Ranking minibinder mutants against a PAS domain-containing protein

The target is a PAS domain-containing protein from Pycnococcaceae.

Target sequence: MSTATPPTSNVRHWARKHAHNSVSDELALALYTRVKGAFVLSDPTLPDTPLVYVSPGFEKMSGYSAAECLGRNCRFLQGPETDQEEVRRIREAVEGKKAVSAHLLNFRKDGEPFINSLHIAPVHSASGSTKFFAGVQLDPGAFVDDSGIAIFRSWSNDVDERRSADFARNSVDLLRTSSHEHSDFPTKERRCHNAILGKIRVTVRTLDIAAMR

Starting binder: MSKREETKRFIKFLIQRLYVIFLRGKRRGNLTKKQFKIIYKDMLILKKIFLGKGFKLTEAQKSQLKAAKKKVNQ

Structure prediction before any mutation:
Amino acid sequence: MSTATPPTSNVRHWARKHAHNSVSDELALALYTRVKGAFVLSDPTLPDTPLVYVSPGFEKMSGYSAAECLGRNCRFLQGPETDQEEVRRIREAVEGKKAVSAHLLNFRKDGEPFINSLHIAPVHSASGSTKFFAGVQLDPGAFVDDSGIAIFRSWSNDVDERRSADFARNSVDLLRTSSHEHSDFPTKERRCHNAILGKIRVTVRTLDIAAMR
Amino acid sequence: MSKREETKRFIKFLIQRLYVIFLRGKRRGNLTKKQFKIIYKDMLILKKIFLGKGFKLTEAQKSQLKAAKKKVNQ
């Protein structure tokens, strides 16, 4: 049986643990049940734009619990070799209430490095004001074009570190033959970001409309 | 986004991907010196392509290339 409704005790426990630094219980329940994937919400009206919702997918991807994340700015995933030009682009976009995408070098709680394919975008209330910023995170290993994508997916799914150089060489050869210009990778990545973002926006808007009634 | 900017970001992504593989190899201890050299060589090929298209290295790219070179020379 597909469960569209999470166990009540799990959601109530989550809400009680995070009530002081989180979205309402009603919104948290709706996000938990309706939106899959790794994502977070932050509140730009609070100092330093702290996290106010953390999805189970984000907990799994990052290795941090919601309790460890809530009330903090999401920069804690970064490390000394994270591209600071990309970090600046993200900061400027958030300040300007604009969307932005980036690939960031991030680190799990246990120190394991990963690439975060991050899309950040404003989420508006039913009245039109910016209520949150949503951050949607993806593993880019799931999205590559037919020639480079197939090789990249094979390496990501089967990757033993001793085989990783074949991925890089094949990707370079692809670039040399100009097949990169026909790559589907950015399109598939954007579709996935947008699908999750779209579900977040509908969920927030639906709860806003219900609250007005 | 222009096709030129998409190309720039894609090559940047590939360099970052190789560096993540490099860092995991260092952390896990499961790569040989030969394999580290192969990863570094591929990073240099991507650097050459990036510069040849008229793009400038970021500070992160410079740092990552420097760290990889240091490991390979040990």

All structures and binding outcomes here are predicted from models, not measured.

Problem. The starting binder is the first incumbent, or best design so far. Its R9 has no steady partner, F13 rests on target H103, I115, P140 and F185, and R27 forms salt bridges with target D110 and E112. What does R9Q+F13Q+R27H do?

Solution. Computed binding goes down sharply, and the mutant cannot be placed reliably. Losing an aromatic ring and a positive charge together probably hurts, though no single swap can be blamed.

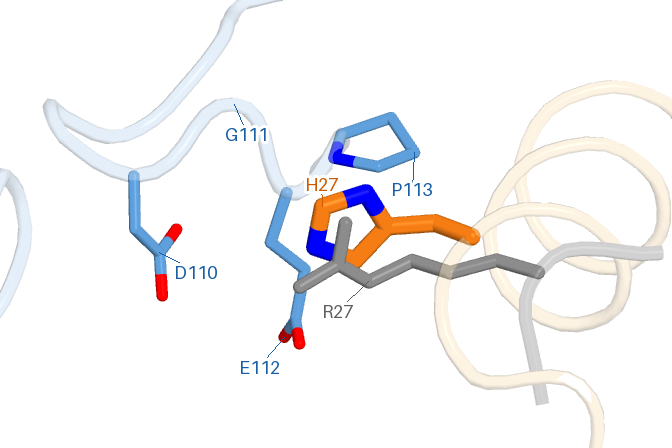
R27H is shown with the old side chain gray, the new one orange, and target D110, G111, E112 and P113 blue. The close-ups each come from a single predicted structure, whose polar contacts are dashed; the text goes by what most predictions agree on, which may be fewer bonds.

Problem. Binder F10 lies against target L175 and F185, while Y19 hydrogen-bonds to target E81 and touches L105. How does F10W+Y19I fare?

Solution. Computed binding goes far down. The binder shifts, W10 meets target H182 and F185, and I19 only grazes target L105. Isoleucine cannot replace tyrosine's hydrogen bond, which may contribute.

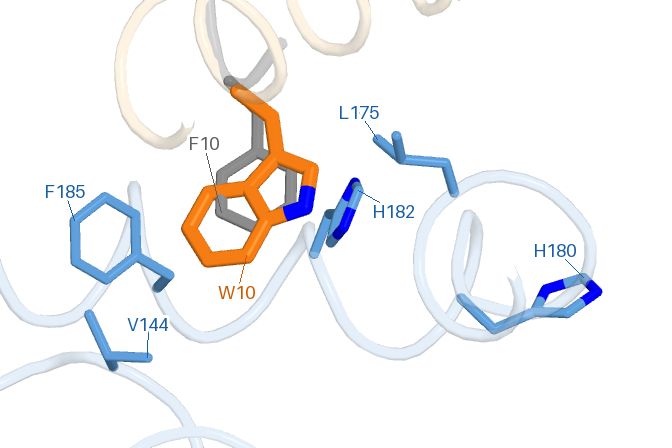
F10W appears with target L175, H182 and F185.

Problem. Binder Q16 hydrogen-bonds to the backbone of target H103, and F10 touches target L175 and F185. What follows from F10V+Q16R?

Solution. Computed binding goes down steeply, leaving no trustworthy pose. Valine may be too small for the hydrophobic patch, and arginine may fit poorly.

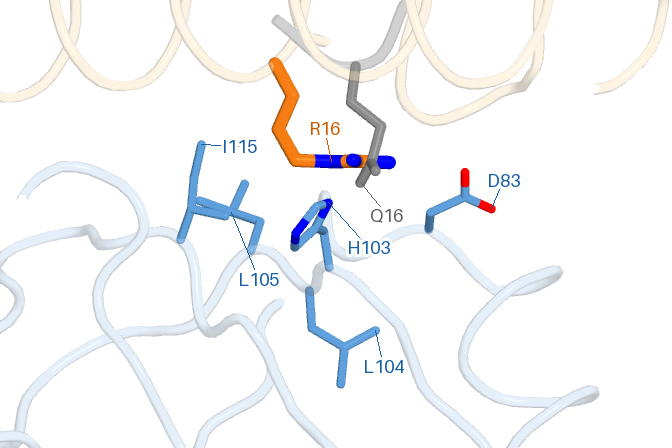
Q16R is drawn with target H103, L105 and I115.

Problem. Binder I11 brushes target L175, and R27 pairs with target D110 and E112. What about I11H+R27E?

Solution. Computed binding goes down a long way. H11 settles against target L175, but E27 loses both salt bridges. The target's acidic pair probably repels the new negative charge.

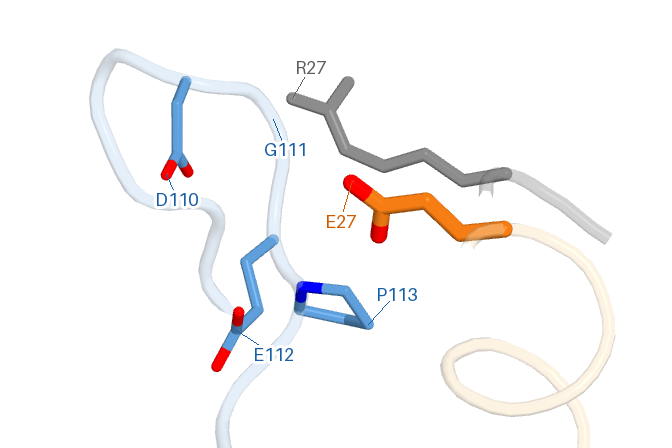
R27E is shown beside target D110, G111 and E112.

Problem. Binder I21 touches target S164, while D42, on helix 2, contacts target A168 and pairs with R169. How does I21K+D42N compare?

Solution. Computed binding is about level, so the incumbent stays. In a shifted pose, K21 grazes target F152 and R153, and N42 meets target F167. New salt bridges from binder K8 and K12 to target E85 may offset the lost one.

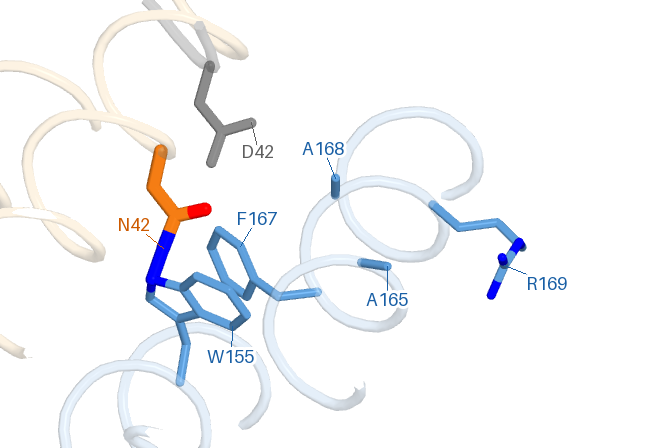
D42N appears with target F167, A168 and R169.

Problem. Binder R9 lacks a steady contact, and Q35 just reaches target R162. What does R9D+Q35E do?

Solution. Computed binding goes down, although E35 gains a salt bridge to target R162. D9 has no steady partner, and binder L14 leaves target F167. These contacts do not clearly explain the decline.

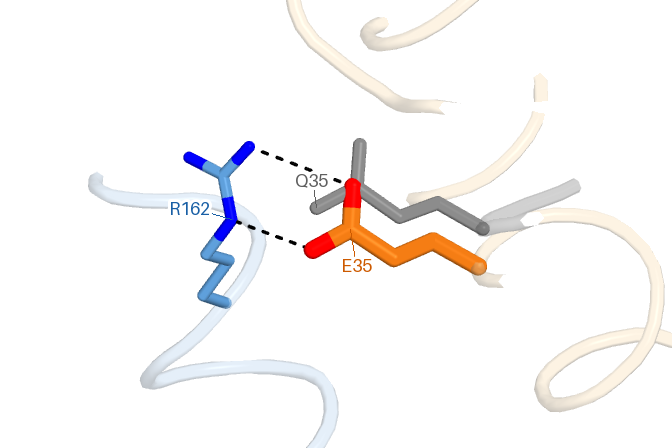
Q35E is shown with target R162.

Problem. Binder Q16 bonds to the target H103 backbone, R27 pairs with target D110 and E112, and Q35 skims target R162. Where does Q16W+R27H+Q35N rank?

Solution. Computed binding goes far down, with no dependable pose. Tryptophan's bulk or the loss of arginine's charge could be responsible.

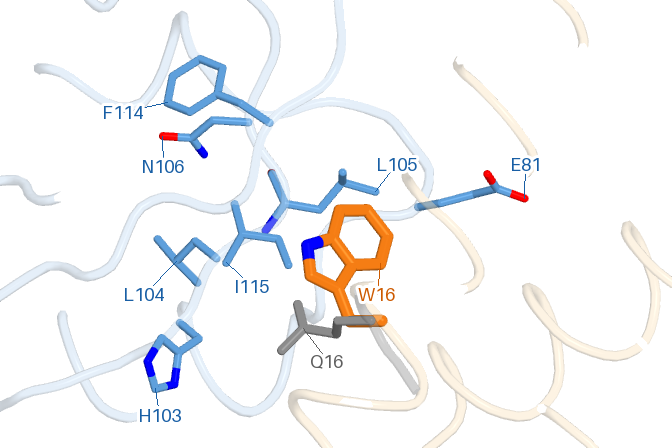
Q16W, laid onto the earlier design's pose, is shown with target H103, L105 and I115.

Problem. Binder I11 grazes target L175, and F13 covers target H103, I115, P140 and F185. What happens with I11V+F13H?

Solution. Computed binding is essentially unchanged, and the incumbent remains. V11 brushes target V172, and H13 keeps only target H103. The shifted pose may compensate by pairing binder K8 and K12 with target E85.

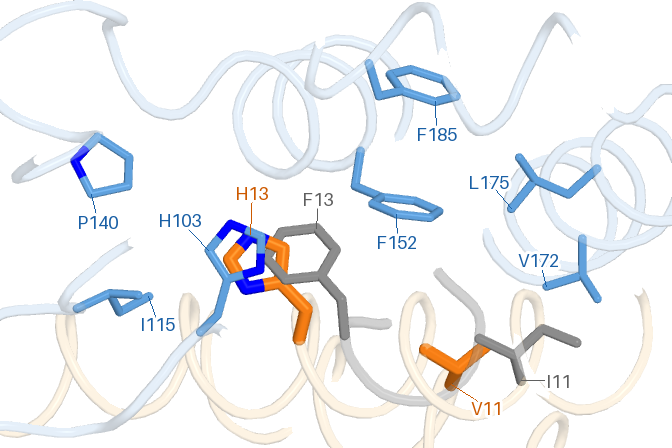
I11V+F13H is drawn with target H103, I115, V172 and L175.

Problem. Binder V20 sits on target P113, F114 and I115, I38 skims target A165 and R169, and L46 touches target V172. How does V20A+I38R+L46F fare?

Solution. Computed binding goes down. R38 reaches target E161 and F46 meets target F167, S171 and L175, but A20 retains only target I115. Thinner packing along that strand may outweigh the gains.

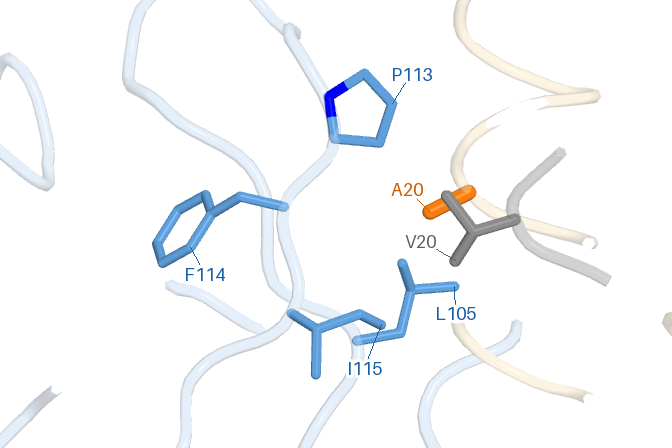
V20A appears with target P113, F114 and I115.

Problem. Binder T7 brushes target H180, R27 pairs with target D110 and E112, and loop residue T58 touches target E85. What does T7N+R27Y+T58Y do?

Solution. Computed binding goes down heavily, and the pose is uncertain. Every mutant lacking R27 has fallen far, suggesting that its charge and reach matter, though each carries other swaps.

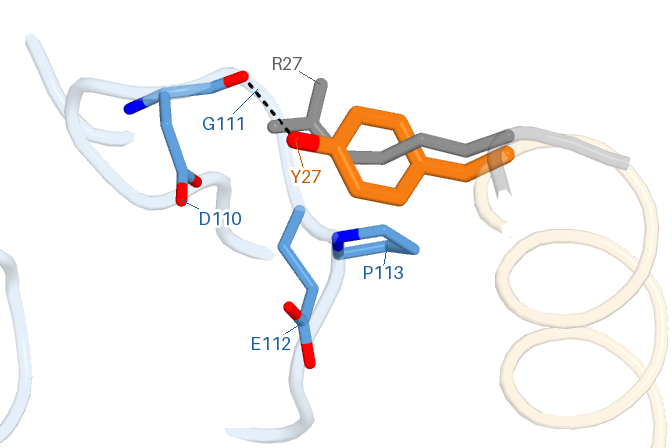
R27Y is shown with target D110, G111 and E112.

Problem. On binder helix 2, I38 lightly touches target A165 and R169, and I45 rests on target V172. What about I38Q+I45K?

Solution. Computed binding goes up, making this mutant the incumbent. Q38 grazes target R169, and K45 lies near that same positive residue, which hardly explains a gain. New contacts elsewhere may help: binder R9 meets target R89, and binder S63 hydrogen-bonds to target E81.

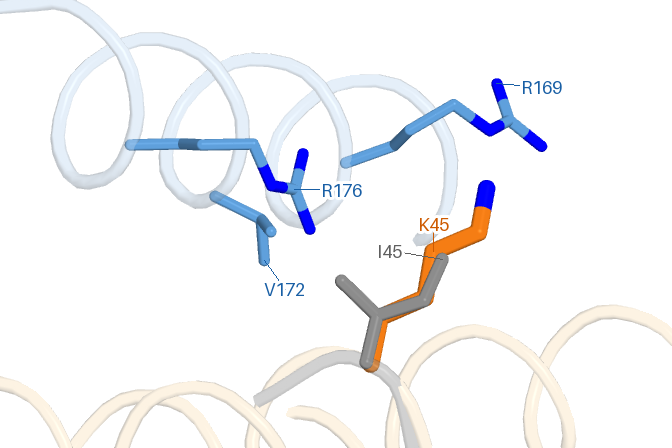
I45K is drawn with target R169, V172 and R176.

Problem. In this incumbent, L14 only skims target S171 and L175, and I21 has no steady partner. How does L14T+I21K compare?

Solution. Computed binding goes up, and both swaps carry forward. The binder shifts, placing T14 on target I149 and pairing K21 with target D146, though near the positive R153. Added packing on target V172 and R176 may help. I21K also appeared in a level mutant, so its value may depend on context.

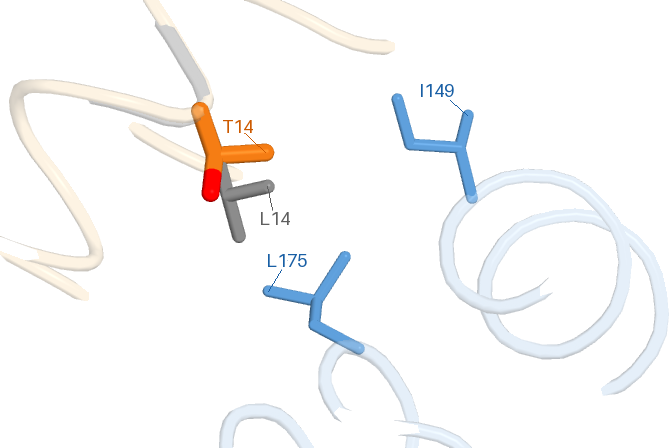
L14T is shown with target I149 and L175, the old binder laid onto the new pose.

Problem. Binder F10 now touches target L175 and R176, and A60, on helix 3, touches target D83. What follows from F10V+A60I?

Solution. Computed binding goes down sharply. As the pose moves, I60 adds target E81, but V10 keeps only target L175. Both F10V mutants fall far, hinting that position 10 needs a larger side chain.

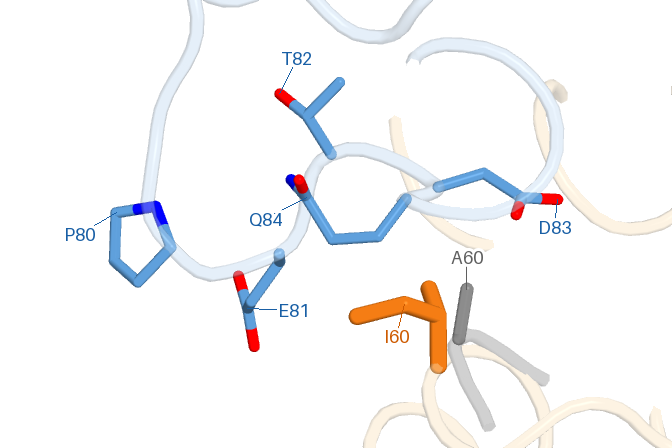
A60I is shown with target E81 and D83, the old binder laid onto the new pose.

Problem. Binder F13 contacts target H103, I115, P140, V144 and F185, while R24 pairs with target E112 and bonds to the P113 backbone. Where does F13Y+R24Q rank?

Solution. Computed binding goes far down. Y13 keeps most of the packing, while Q24 holds the backbone bond but trades the salt bridge for a hydrogen bond. The lost charge is a plausible cause, though tyrosine's hydroxyl may also cost something.

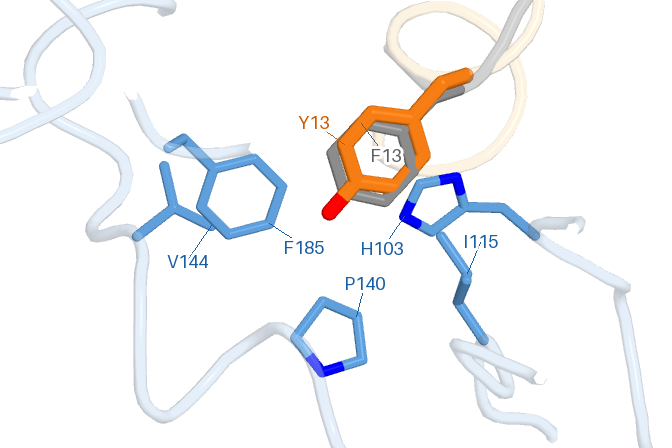
F13Y appears with target H103, I115, P140 and F185.

Problem. Binder R9 pairs with target E86 and touches R89, D42 pairs with target R153, and L46 brushes target F152 and L175. What does R9Q+D42Y+L46I do?

Solution. Computed binding goes down steeply. In a shifted pose, Q9 hydrogen-bonds to target E86, Y42 meets target A168, and I46 meets target L175. These contacts probably cannot repay two lost salt bridges.

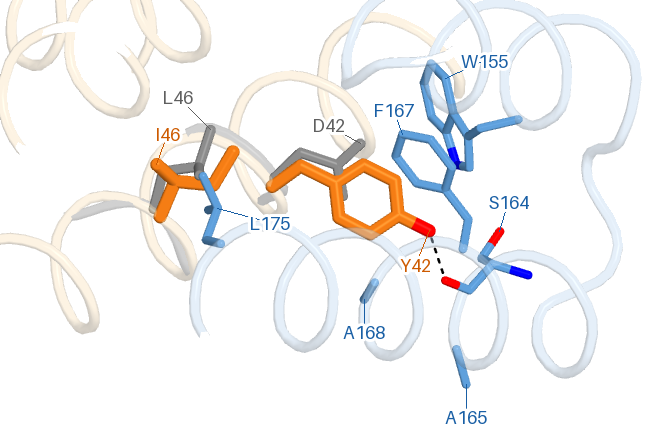
D42Y+L46I is shown with target A168 and L175, the old binder laid onto the new pose.

Problem. Binder F10 touches target L175 and R176, Q16 bonds to the target H103 backbone and touches I115, and A67 grazes target E81. How does F10Y+Q16L+A67T fare?

Solution. Computed binding goes up, and this mutant becomes the incumbent. The pose shifts, with Y10 against target W155, L175 and F185, L16 across target H103, L105 and I115, and T67 hydrogen-bonded to target E81. Broader hydrophobic packing and the new bond may both contribute.

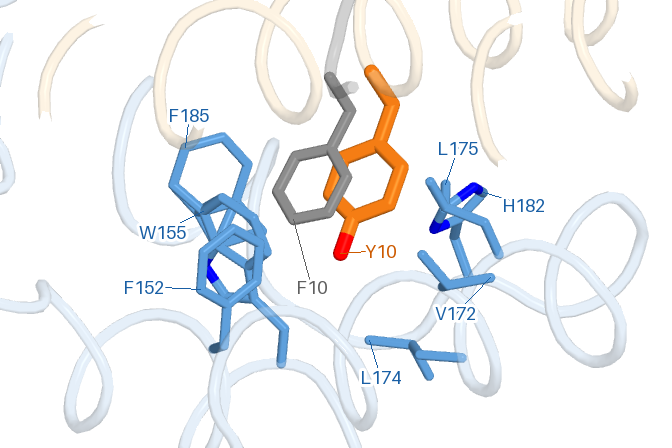
F10Y is drawn with target W155, L175 and F185.

Problem. Binder Y10 rests on target W155, L175 and F185, and L16 on target H103, L105 and I115. What happens with Y10I+L16Y?

Solution. Computed binding goes down. After a shift, I10 gains target V172 and R176 but loses W155, while Y16 bonds to target D83 but loses L105. The lost hydrophobic contacts may be worth more than their replacements.

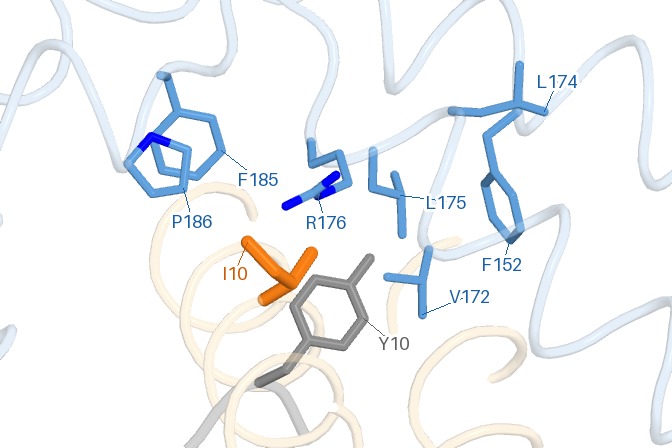
Y10I appears with target V172, L175, R176 and F185.

Problem. Binder R9 sits near the like-charged target R89, and L18 has no steady contact. What about R9W+L18Q?

Solution. Computed binding goes down a long way. W9 reaches target S179 and H180, and Q18 skims target I149. The binder shifts and its F13, L16 and V20 each lose a contact, suggesting that the new pose sacrifices central packing.

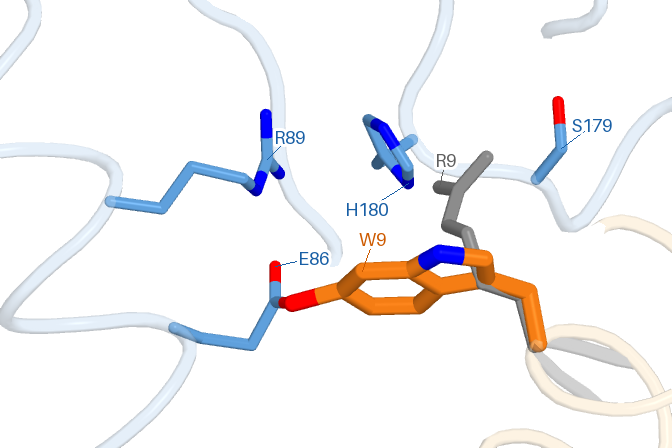
R9W is shown with target R89, S179 and H180, the old binder laid onto the new pose.

The best design overall carries F10Y+L14T+Q16L+I21K+I38Q+I45K+A67T, and its computed binding is far above that of the start.

Final binder: MSKREETKRYIKFTILRLYVKFLRGKRRGNLTKKQFKQIYKDMLKLKKIFLGKGFKLTEAQKSQLKTAKKKVNQ

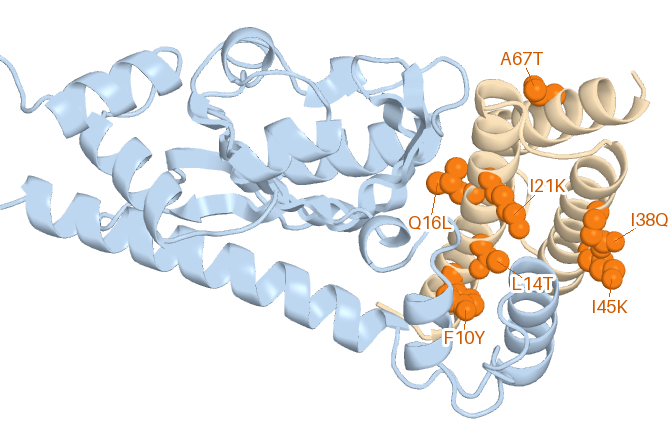
The final complex shows the target pale blue, the binder pale orange, and side chains that differ from the start as orange spheres.

The predictions favor a binder whose first helix lays hydrophobic side chains along the target's strands: F13, L16, V20 and L23 together cover target H103, L105, P113, F114 and I115. Position 10 seems to suit tyrosine or phenylalanine against target L175 and F185. Positive side chains flank this core, with binder K12 pairing with target D83 and E86, and binder R24, R27 and R28 engaging the acidic patch at target D110 and E112. Binder Y19, S63, Q64 and T67 supply hydrogen bonds to target E81, while binder K45, L46 and I49 rest on target V172.

Because the swaps come in groups, lessons about single positions remain inferences. The predictions argue against removing arginine at binder 24 or 27, shrinking 10 or 20, giving up the hydrogen bond at 19, or placing arginine or a large aromatic at 16. They favor keeping the central packing and its flanking salt bridges over adding contacts at the rim.